Researcher: The target is a bacterial dihydrolipoamide acyltransferase, possibly a single domain of it: MATEIRIPKLGMSATEMTLVEWMFGDGEEVAKGDVIYTVETDKSTTEIEAQASGTIHPTGEEGKVYKVGDLIGTID

The starting antibody Fv, numbered sequentially along each chain, is: VH: QVQLVQSGGEVKKPGASVKVSCKASGYTFTNNLISWVRQAPGQGLEWMGWIRTYGGSTKYAQKVQGRVSMTIDTHTSTANMELRSLRSDDTAVYYCAKPGDNGRRIGLYDALGVWGQGTTVTVSS VL: DVVMTQSPLSLPVTLGQPASISCRSSQSLENELGLTLLSWFQQRPGQSPRRLIYKLSNRDSGVPDRFSGSGSGTDFTLKISRVEAEDVGVYYCMQTLQGRPTFGGGTKVEIK

Structure prediction before any mutation:
């Protein structure tokens, strides 16, 4: 069963954030705890870790603004 | 054994360019980050920029923006930094560095955990 | 950019005694996840820098436990519980809060 990659709830005020960069390409293997993408808020750039091990499938576009909870990929 | 081995020292004239290489070994080079830091004689450390080994995205320090190019050669596991239009105040030891302890885990807060031996670049007329 | 200010500039120490190095930042180094993005580096004479501490208080592999990092907000401290001869060198703090590292000016530790 695939693990969804969704834009996380960070801080108290951030409801949107920019997906800055993916660290892995489609079809690559990740381990739980690997930094897999970065997001940017008005405060800082934050590194987000994989919640599961498996094959990553990024679907979110780098540079695009997303809302908390938006689906941006999967880990199978 | 994780290592970053840099190219040898260079003497250049103002206006020239220099290219410093940084060869990585002992870890998975892809999905990582290489940072460049320089140190003028008797001075502190100055971050120049970084490049992701996946995708090749870069960020450069404002002071060198427009004069620096950072590149990756995945076949040779080598990062390169080229600095153009050299000035005398570019005389420094140039270091490459990568995130430490976690070869798969690429993080800005793990940055600069492993350092190359340094490359001395001297710019004189 | 975040300004990092170190003190003292020079720190003469006695072997076997504790030493303490201060670093202040121009803004909080805490990110959205509550992590404090401060690192400490040691540069021995003639050598490359070596990271000692990352994320405020985590020692790198192979770093002796006499080194410890602490602090909060904008004030940070590197402590050496018992100075050894090999600890001579320059120590730098560094922040990475917004993906643009900046360093403190350095603190030179030398034996009296």
């Amino acid at each position: 069963m695939a693990t969804e990659i969704r834009i996380p709830k960070l801080g108290m005020s951030a409801t949107e954030m920019t997906l800055v960069e993916w660290m892995f390409g489609d079809g690559e293997e990740v381990a739980k705890g690997d930094v897999i993408y970065t997001v940017e808020t008005d405060k800082s750039t934050t590194e987000i870790e994989a919640q599961a091990s498996g094959t990553i499938h990024p679907t979110g576009e780098e540079g695009k603004v997303y809302k908390v909870g938006d689906l941006i990929g999967t880990i199978d | 054994q994780v290592q970053l081995v840099q190219s040898g020292g260079e003497v250049k004239k103002p206006g020239a360019s220099v290219k410093v290489s940084c060869k990585a070994s002992g870890y998975t080079f892809t999905n990582n980050l290489i940072s460049w830091v320089r140190q003028a004689p008797g001075q502190g450390l100055e971050w120049m920029g970084w490049i992701r080994t996946y995708g090749g995205s870069t960020k450069y320090a404002q002071k060198v923006q427009g004069r620096v190019s950072m590149t990756i050669d995945t076949h040779t596991s080598t990062a390169n930094m080229e600095l153009r239009s050299l000035r005398s105040d570019d005389t420094a030891v140039y270091y490459c560095a990568k995130p430490g302890d976690n070869g798969r885990r690429i993080g800005l807060y793990d940055a600069l955990g492993v350092w190359g031996q340094g490359t001395t670049v001297t710019v004189s007329s | 950019d975040v300004v990092m200010t170190q003190s003292p500039l020079s720190l003469p120490v006695t072997l076997g005694q504790p030493a303490s190095i201060s670093c202040r930042s121009s803004q909080s180094l805490e990110n959205e996840l509550g992590l404090t993005l401060l690192s400490w580096f040691q540069q021995r004479p003639g050598q490359s820098p070596r990271r000692l501490i990352y994320k405020l208080s985590n020692r790198d592999s192979g770093v002796p436990d006499r080194f410890s990092g602490s602090g909060s907000g904008t004030d940070f401290t590197l402590k050496i519980s018992r100075v050894e001869a090999e600890d001579v060198g320059v120590y730098y703090c560094m922040q990475t809060l917004q993906g643009r590292p900046t360093f403190g000016g350095g603190t030179k530790v030398e034996i009296k």

Modeller: All the structures and binding effects here are computed, not measured.

Researcher: What does light-chain Asn31Gln do? The asparagine, in CDR-L1, just grazes target Ser44.

Modeller: Predicted affinity is lower, so the starting design remains the template. The variant cannot be placed reliably on the target. Glutamine keeps the amide but is longer, and may fit less well here.

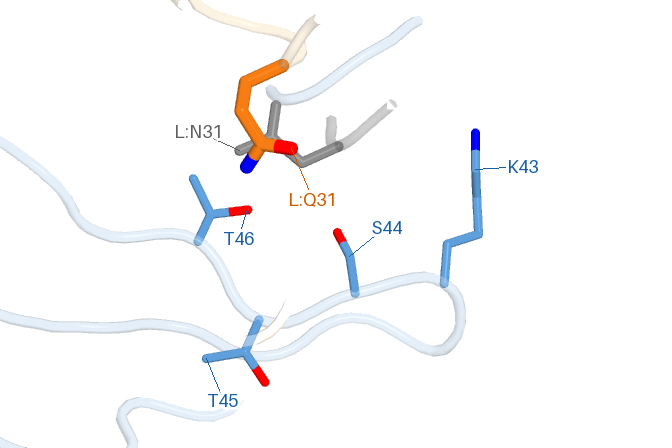
Light-chain Asn31Gln near target Ser44, Thr45 and Thr46, with the old side chain gray, the new one orange and target residues blue. Throughout, dashed lines are the polar contacts of just the one model drawn; the discussion ignores those that don't recur across predictions.

Researcher: And heavy-chain Gly107Arg/light-chain Leu33Phe? The CDR-H3 glycine brushes target Val35 and Glu47, while the CDR-L1 leucine rests against target Leu10 and Thr46.

Modeller: The modelled interaction gets weaker, and neither substitution is kept. The binding geometry is uncertain. Both add bulk, so either could crowd the interface.

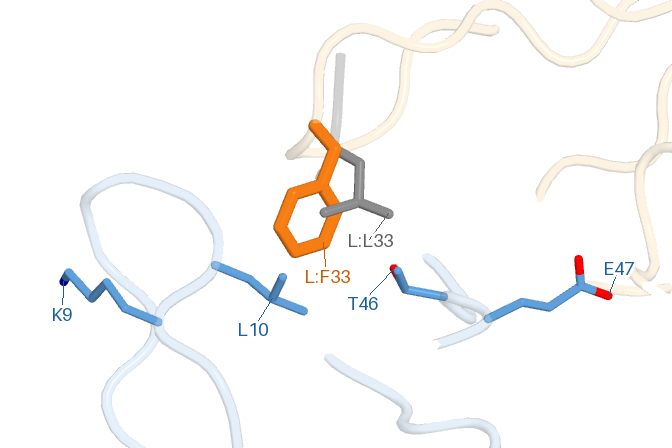
Light-chain Leu33Phe, overlaid on the earlier design's pose, with target Leu10 and Thr46.

Researcher: Take heavy-chain Tyr54Phe/Ile106Arg. Tyr54, in CDR-H2, lies against target Met23, Phe24 and Gly25, hydrogen-bonding to the Gly25 backbone. Ile106, in CDR-H3, skims target Val35 and Glu47.

Modeller: Predicted affinity is about the same, and the template stays. Phe54, lacking the hydroxyl, only rests against Gly25. Arg106 contacts Met23 and Phe24, bonds to the Met23 backbone and forms a salt bridge with target Glu28. However, heavy-chain Asn31 loses target Phe24 and Glu28, and heavy-chain Arg105 loses its salt bridge to target Glu49. Gains and losses probably cancel.

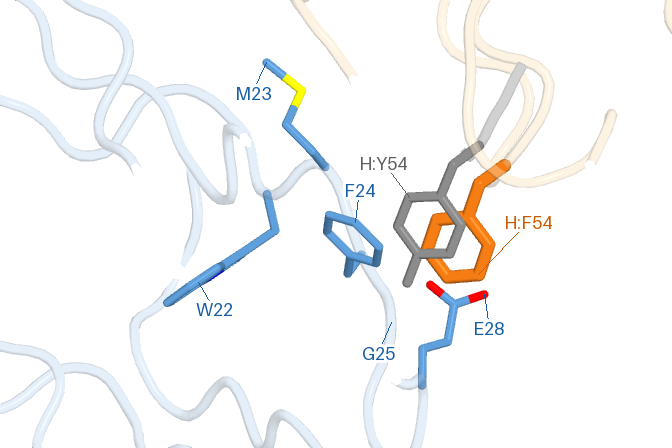
Heavy-chain Tyr54Phe with target Met23, Phe24 and Gly25.

Researcher: What about heavy-chain Gly107Arg/light-chain Glu32Ile? Gly107 lightly touches target Val35 and Glu47. Glu32, in CDR-L1, meets target Leu10 and Thr41 and hydrogen-bonds to the latter.

Modeller: This is expected to be a weaker binder, so it is dropped. No dependable arrangement emerges. Arg107 is common to this pair and the earlier one with Phe33, which casts suspicion on it without clearing Ile32.

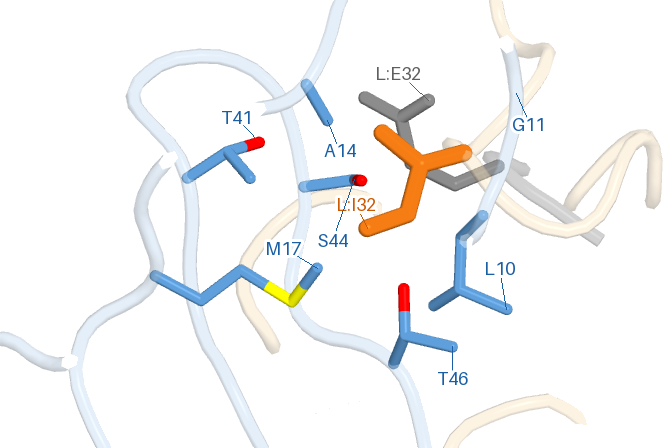
Light-chain Glu32Ile with target Leu10, Thr41 and Thr46.

Researcher: How does light-chain Glu32Leu/Leu97Ile fare? Glu32 has those Leu10 and Thr41 contacts, and Leu97, in CDR-L3, sits against target Ser44.

Modeller: Predicted affinity is higher, and this becomes the template. Leu32 nestles against target Leu10 and Thr46, its backbone hydrogen-bonding to Thr46. Ile97 keeps Ser44 and adds a backbone-to-backbone hydrogen bond with target Thr45. Light-chain Gln27 and Gln98 gain contacts with target Lys43. Heavy-chain Tyr54 reaches target Glu28, while heavy-chain Asn31 loses Phe24 and Glu28. Replacing a charge beside greasy Leu10 plausibly helps, as may closer pairing with the target strand, but the substitutions share the credit.

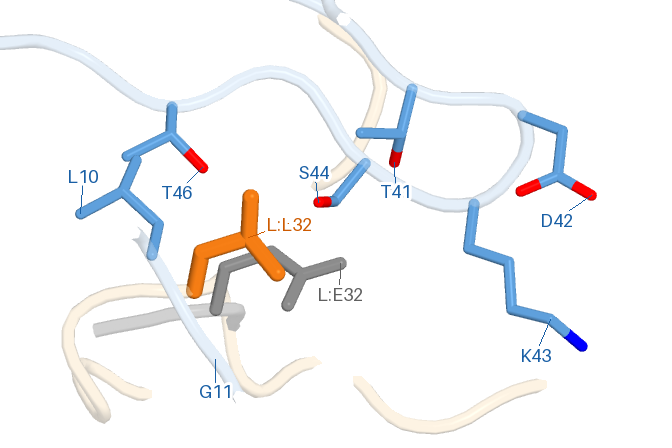
Light-chain Glu32Leu with target Leu10, Thr41 and Thr46.

Researcher: Consider heavy-chain Gly107Ala/light-chain Ile97Pro. The glycine grazes target Glu47, and the isoleucine contacts target Ser44 and bonds to the Thr45 backbone.

Modeller: The modelled interaction gets weaker, leaving the template unchanged. The complex is too uncertain to read contacts from. Proline restricts the backbone and could disturb the pairing with Thr45, while position 107 may not welcome even a methyl group.

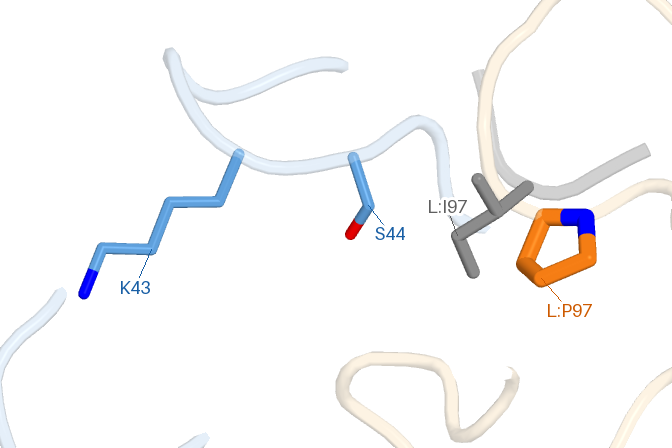
Light-chain Ile97Pro with target Lys43 and Ser44.

Researcher: What happens with light-chain Leu32Tyr/Gln98Glu? Leu32 lies against target Leu10 and Thr46. Gln98, in CDR-L3, leans on target Lys43 and hydrogen-bonds to its backbone.

Modeller: Predicted affinity is much lower, and both are discarded. There is no trustworthy placement. Tyrosine may be too large, and glutamate lacks the amide group that can donate a hydrogen bond to a backbone carbonyl.

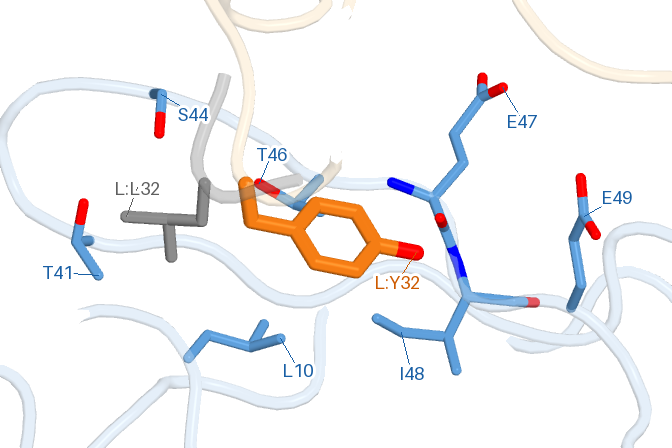
Light-chain Leu32Tyr, overlaid on the earlier design's pose, with target Leu10, Thr41 and Thr46.

Researcher: And heavy-chain Arg52Lys/light-chain Ile97Tyr? Arg52, in CDR-H2, lies against target Glu21 and Met23 and forms a salt bridge with Glu21. Ile97 meets target Ser44 and Thr45.

Modeller: The pair is expected to give a much weaker binder and is not adopted. Its orientation is unresolved. Lysine keeps the charge but lacks arginine's reach and flat guanidinium group, and tyrosine may overfill the space beside Ser44.

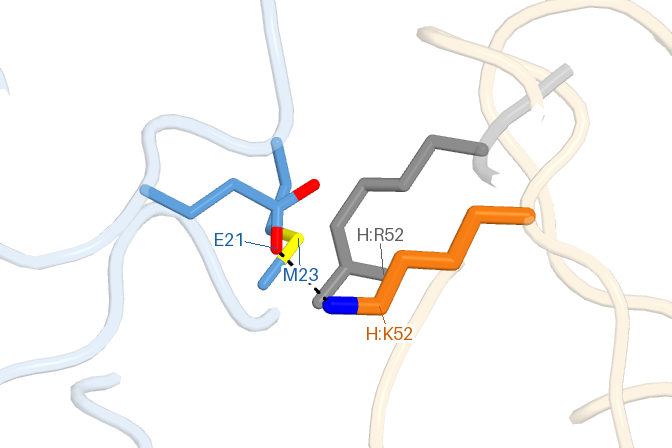
Heavy-chain Arg52Lys with target Glu21 and Met23.

Researcher: What of heavy-chain Arg52Tyr/Arg104Lys? Arg52 holds target Glu21 and Met23, while Arg104, in CDR-H3, only brushes target Ala31 and Asp34.

Modeller: The modelled interaction gets far weaker, so the template stands. No clear binding mode appears. Tyrosine cannot form the Glu21 salt bridge, making it the likelier culprit, although Lys104 may contribute.

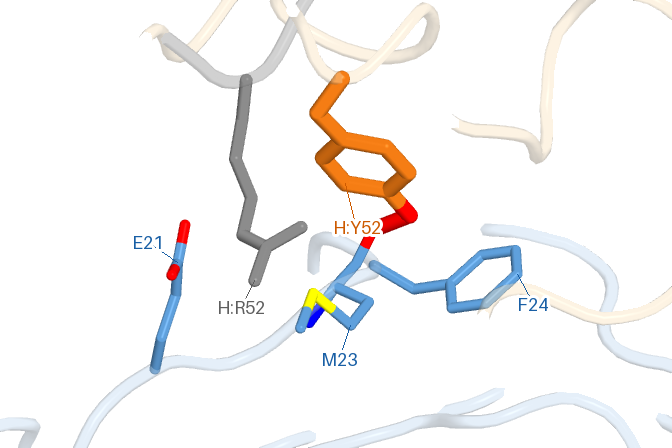
Heavy-chain Arg52Tyr with target Glu21, Met23 and Phe24.

Researcher: How about light-chain Leu32Trp/Gln98Thr? The leucine contacts target Leu10 and Thr46, and the glutamine engages target Lys43.

Modeller: Predicted affinity is far lower, and neither carries forward. The variant has no convincing fit. Tryptophan, like tyrosine, may be too bulky at 32, and threonine may be too short at 98. Both positions changed together each time, so their effects remain entangled.

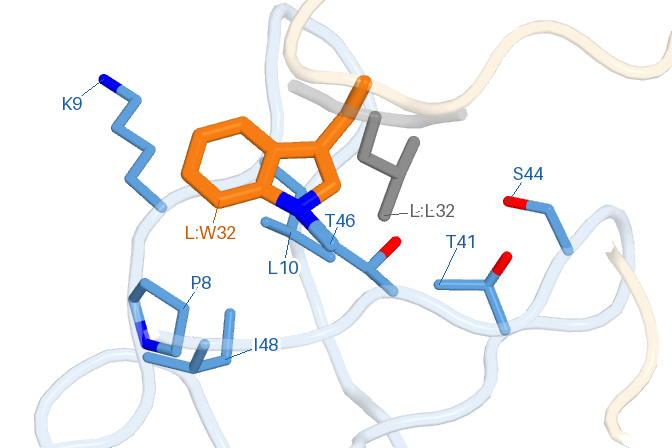
Light-chain Leu32Trp with target Leu10, Thr41 and Thr46.

Researcher: What does heavy-chain Arg52Phe do alone, given the arginine's contact with target Met23 and salt bridge to Glu21?

Modeller: It is expected to make a weaker binder, so arginine stays. Phenylalanine still lies against both residues, but the salt bridge is gone. Together with the lysine and tyrosine trials, this suggests that arginine's particular way of pairing with Glu21 matters.

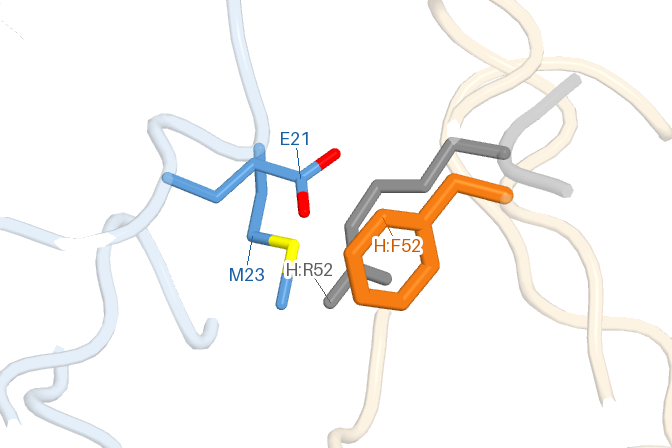
Heavy-chain Arg52Phe with target Glu21 and Met23.

Researcher: Take heavy-chain Gly55Ser/Ile106Ser. Gly55, in CDR-H2, has no consistent target contact, and Ile106 skims target Val35.

Modeller: The modelled interaction gets stronger, and both serines enter the template. Ser55 grazes target Glu21, Ser106 settles against Val35, and heavy-chain Leu108 gains contact with target Thr45. Heavy-chain Tyr54 gives up target Phe24, Glu28 and its Gly25 hydrogen bond. Serine may let CDR-H3 seat more closely, but neither substitution is isolated.

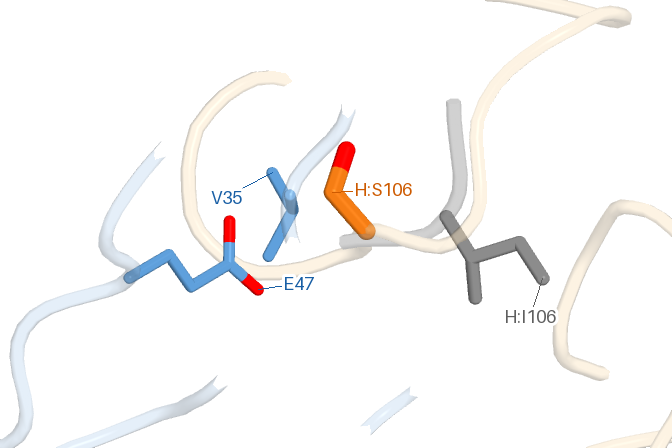
Heavy-chain Ile106Ser with target Val35 and Glu47.

Researcher: And light-chain Gln27Glu/Ile97Asn? Gln27, in CDR-L1, hydrogen-bonds to the backbone of target Lys43. Ile97 rests against target Ser44 and bonds to the Thr45 backbone.

Modeller: Predicted affinity is much lower, and the template is retained. Glu27 has no lasting contact, and Asn97 keeps the backbone bond but loses Ser44. Light-chain Asn31 gains target Thr46, but heavy-chain Ser106 loses Val35 and light-chain Gln98 loses a hydrogen bond to the target Asp42 backbone. Removing an amide donor and a snug aliphatic side chain probably loosens the fit.

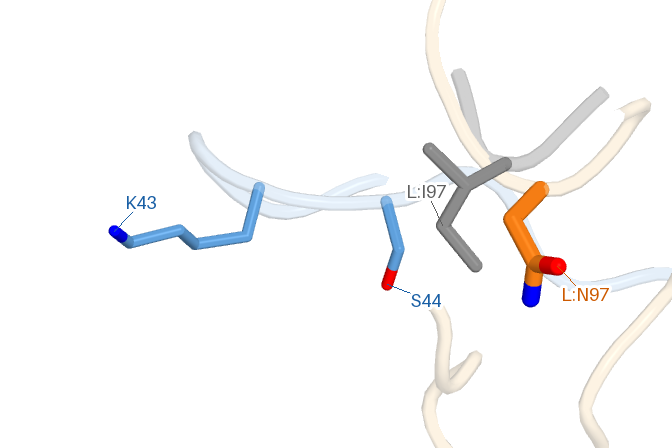
Light-chain Ile97Asn with target Lys43 and Ser44.

Researcher: What about heavy-chain Arg104Ser? In this template the arginine hydrogen-bonds to the backbone of target Gly33 and forms a salt bridge with target Glu49.

Modeller: The variant is expected to be a stronger binder and becomes the template. Serine loses both interactions and merely brushes target Val35, so the contacts don't explain the gain. The arginine's partners shifted between templates, hinting that it was never a firm anchor.

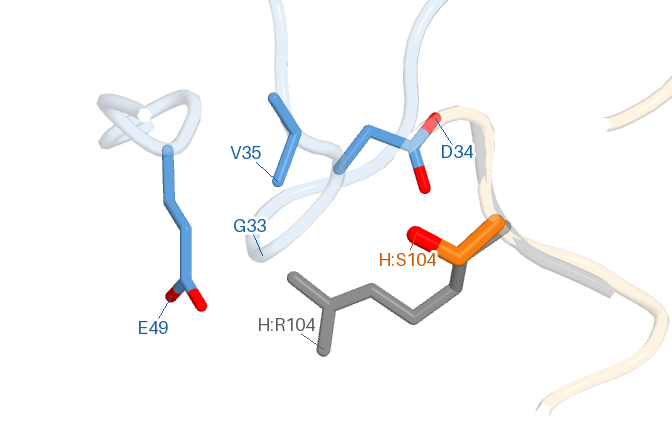
Heavy-chain Arg104Ser with target Gly33, Val35 and Glu49.

Researcher: How does light-chain Asn31Asp fare? The asparagine lightly touches target Ser44, Thr45 and Thr46.

Modeller: The modelled interaction gets much weaker, so asparagine remains. Aspartate makes the same faint contacts, which leaves the drop unexplained. Negative charge may be unwelcome near this acidic target, but neutral glutamine also lost ground, so asparagine's size and amide may both matter.

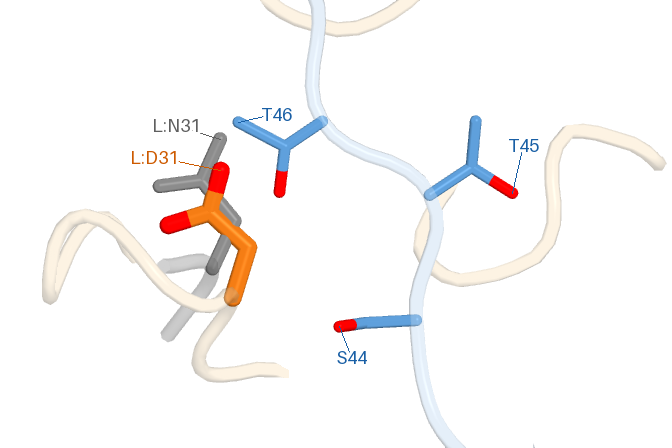
Light-chain Asn31Asp with target Ser44, Thr45 and Thr46.

Researcher: Consider light-chain Leu33Ile/Gln98Glu. Leu33 contacts target Leu10 and Thr46. Gln98 lies along target Lys43 and hydrogen-bonds to the Asp42 and Lys43 backbones.

Modeller: This is expected to be a far weaker binder and is set aside. Ile33 preserves the leucine's contacts, whereas Glu98 loses its hydrogen bonds and only grazes target Lys43 and Thr45, with no salt bridge to the lysine. That points toward the missing amide, though Ile33 is not tested alone.

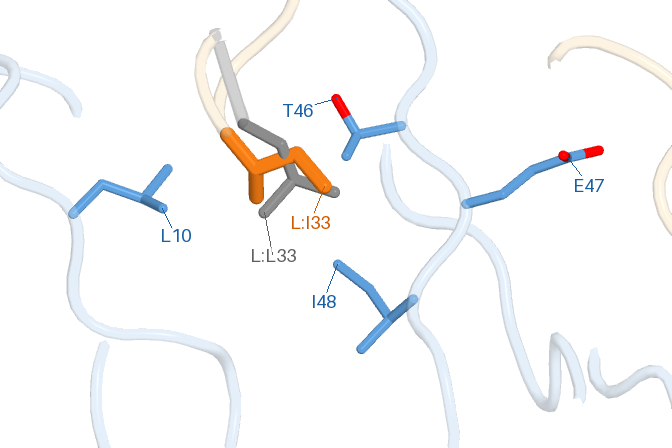
Light-chain Leu33Ile with target Leu10 and Thr46.

Researcher: And heavy-chain Ser57Asn? This CDR-H2 serine makes only glancing contact with target Glu21.

Modeller: Predicted affinity is essentially unchanged, and serine stays. Asn57 hydrogen-bonds to Glu21, and heavy-chain Tyr54 gains a hydrogen bond to target Glu28. Such bonds may do little more than replace bonds to water.

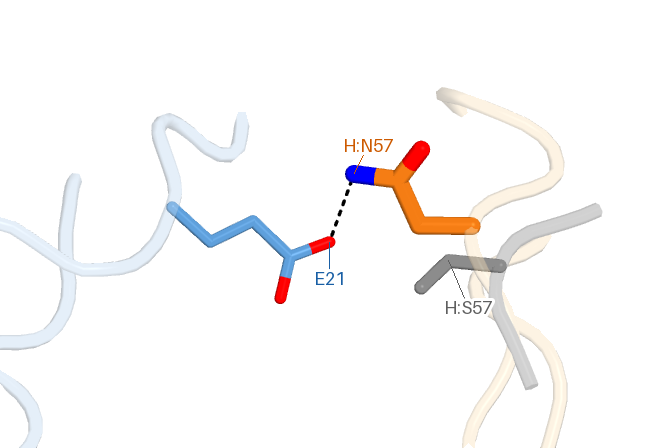
Heavy-chain Ser57Asn with target Glu21.

Researcher: Which design comes out best overall?

Modeller: The one carrying heavy-chain Gly55Ser/Arg104Ser/Ile106Ser and light-chain Glu32Leu/Leu97Ile. Its predicted affinity is much higher than the starting design's, with moderate confidence in the modelled interface.

Its sequence is: VH: QVQLVQSGGEVKKPGASVKVSCKASGYTFTNNLISWVRQAPGQGLEWMGWIRTYSGSTKYAQKVQGRVSMTIDTHTSTANMELRSLRSDDTAVYYCAKPGDNGSRSGLYDALGVWGQGTTVTVSS VL: DVVMTQSPLSLPVTLGQPASISCRSSQSLENLLGLTLLSWFQQRPGQSPRRLIYKLSNRDSGVPDRFSGSGSGTDFTLKISRVEAEDVGVYYCMQTIQGRPTFGGGTKVEIK

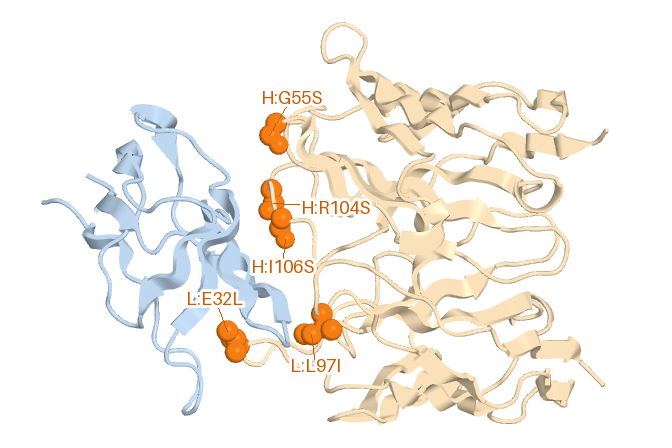
The whole final complex, with the target pale blue, the binder pale orange and side chains that differ from the start as orange spheres.

Researcher: So what does this target want from a binder?

Modeller: The predictions favor a close fit along target Asp42 to Glu47, with many hydrogen bonds involving backbone atoms. On the light chain, that means leucines at 32 and 33 against target Leu10 and Thr46, isoleucine at 97 beside Ser44 and Thr45, glutamines at 27 and 98 for the Lys43 backbone, and asparagine at 31.

On the heavy chain, they favor Arg52 paired with target Glu21, small serines at 55, 104 and 106, and glycine at 107. Heavy-chain Ser106 through Tyr109 surround target Glu47. Heavy-chain Tyr54 touches target Met23, while Arg105 meets Met23 and Phe24 and forms a salt bridge with Glu28.

They argue against replacing heavy-chain Arg52, enlarging heavy-chain Gly107, putting aromatics at light-chain 32, 33 or 97, putting proline or asparagine at light-chain 97, and turning the amides at light-chain 27, 31 or 98 into acids. Most of these warnings rest on paired substitutions, so those for heavy-chain Arg52 and light-chain Asn31, each changed alone, are the firmest.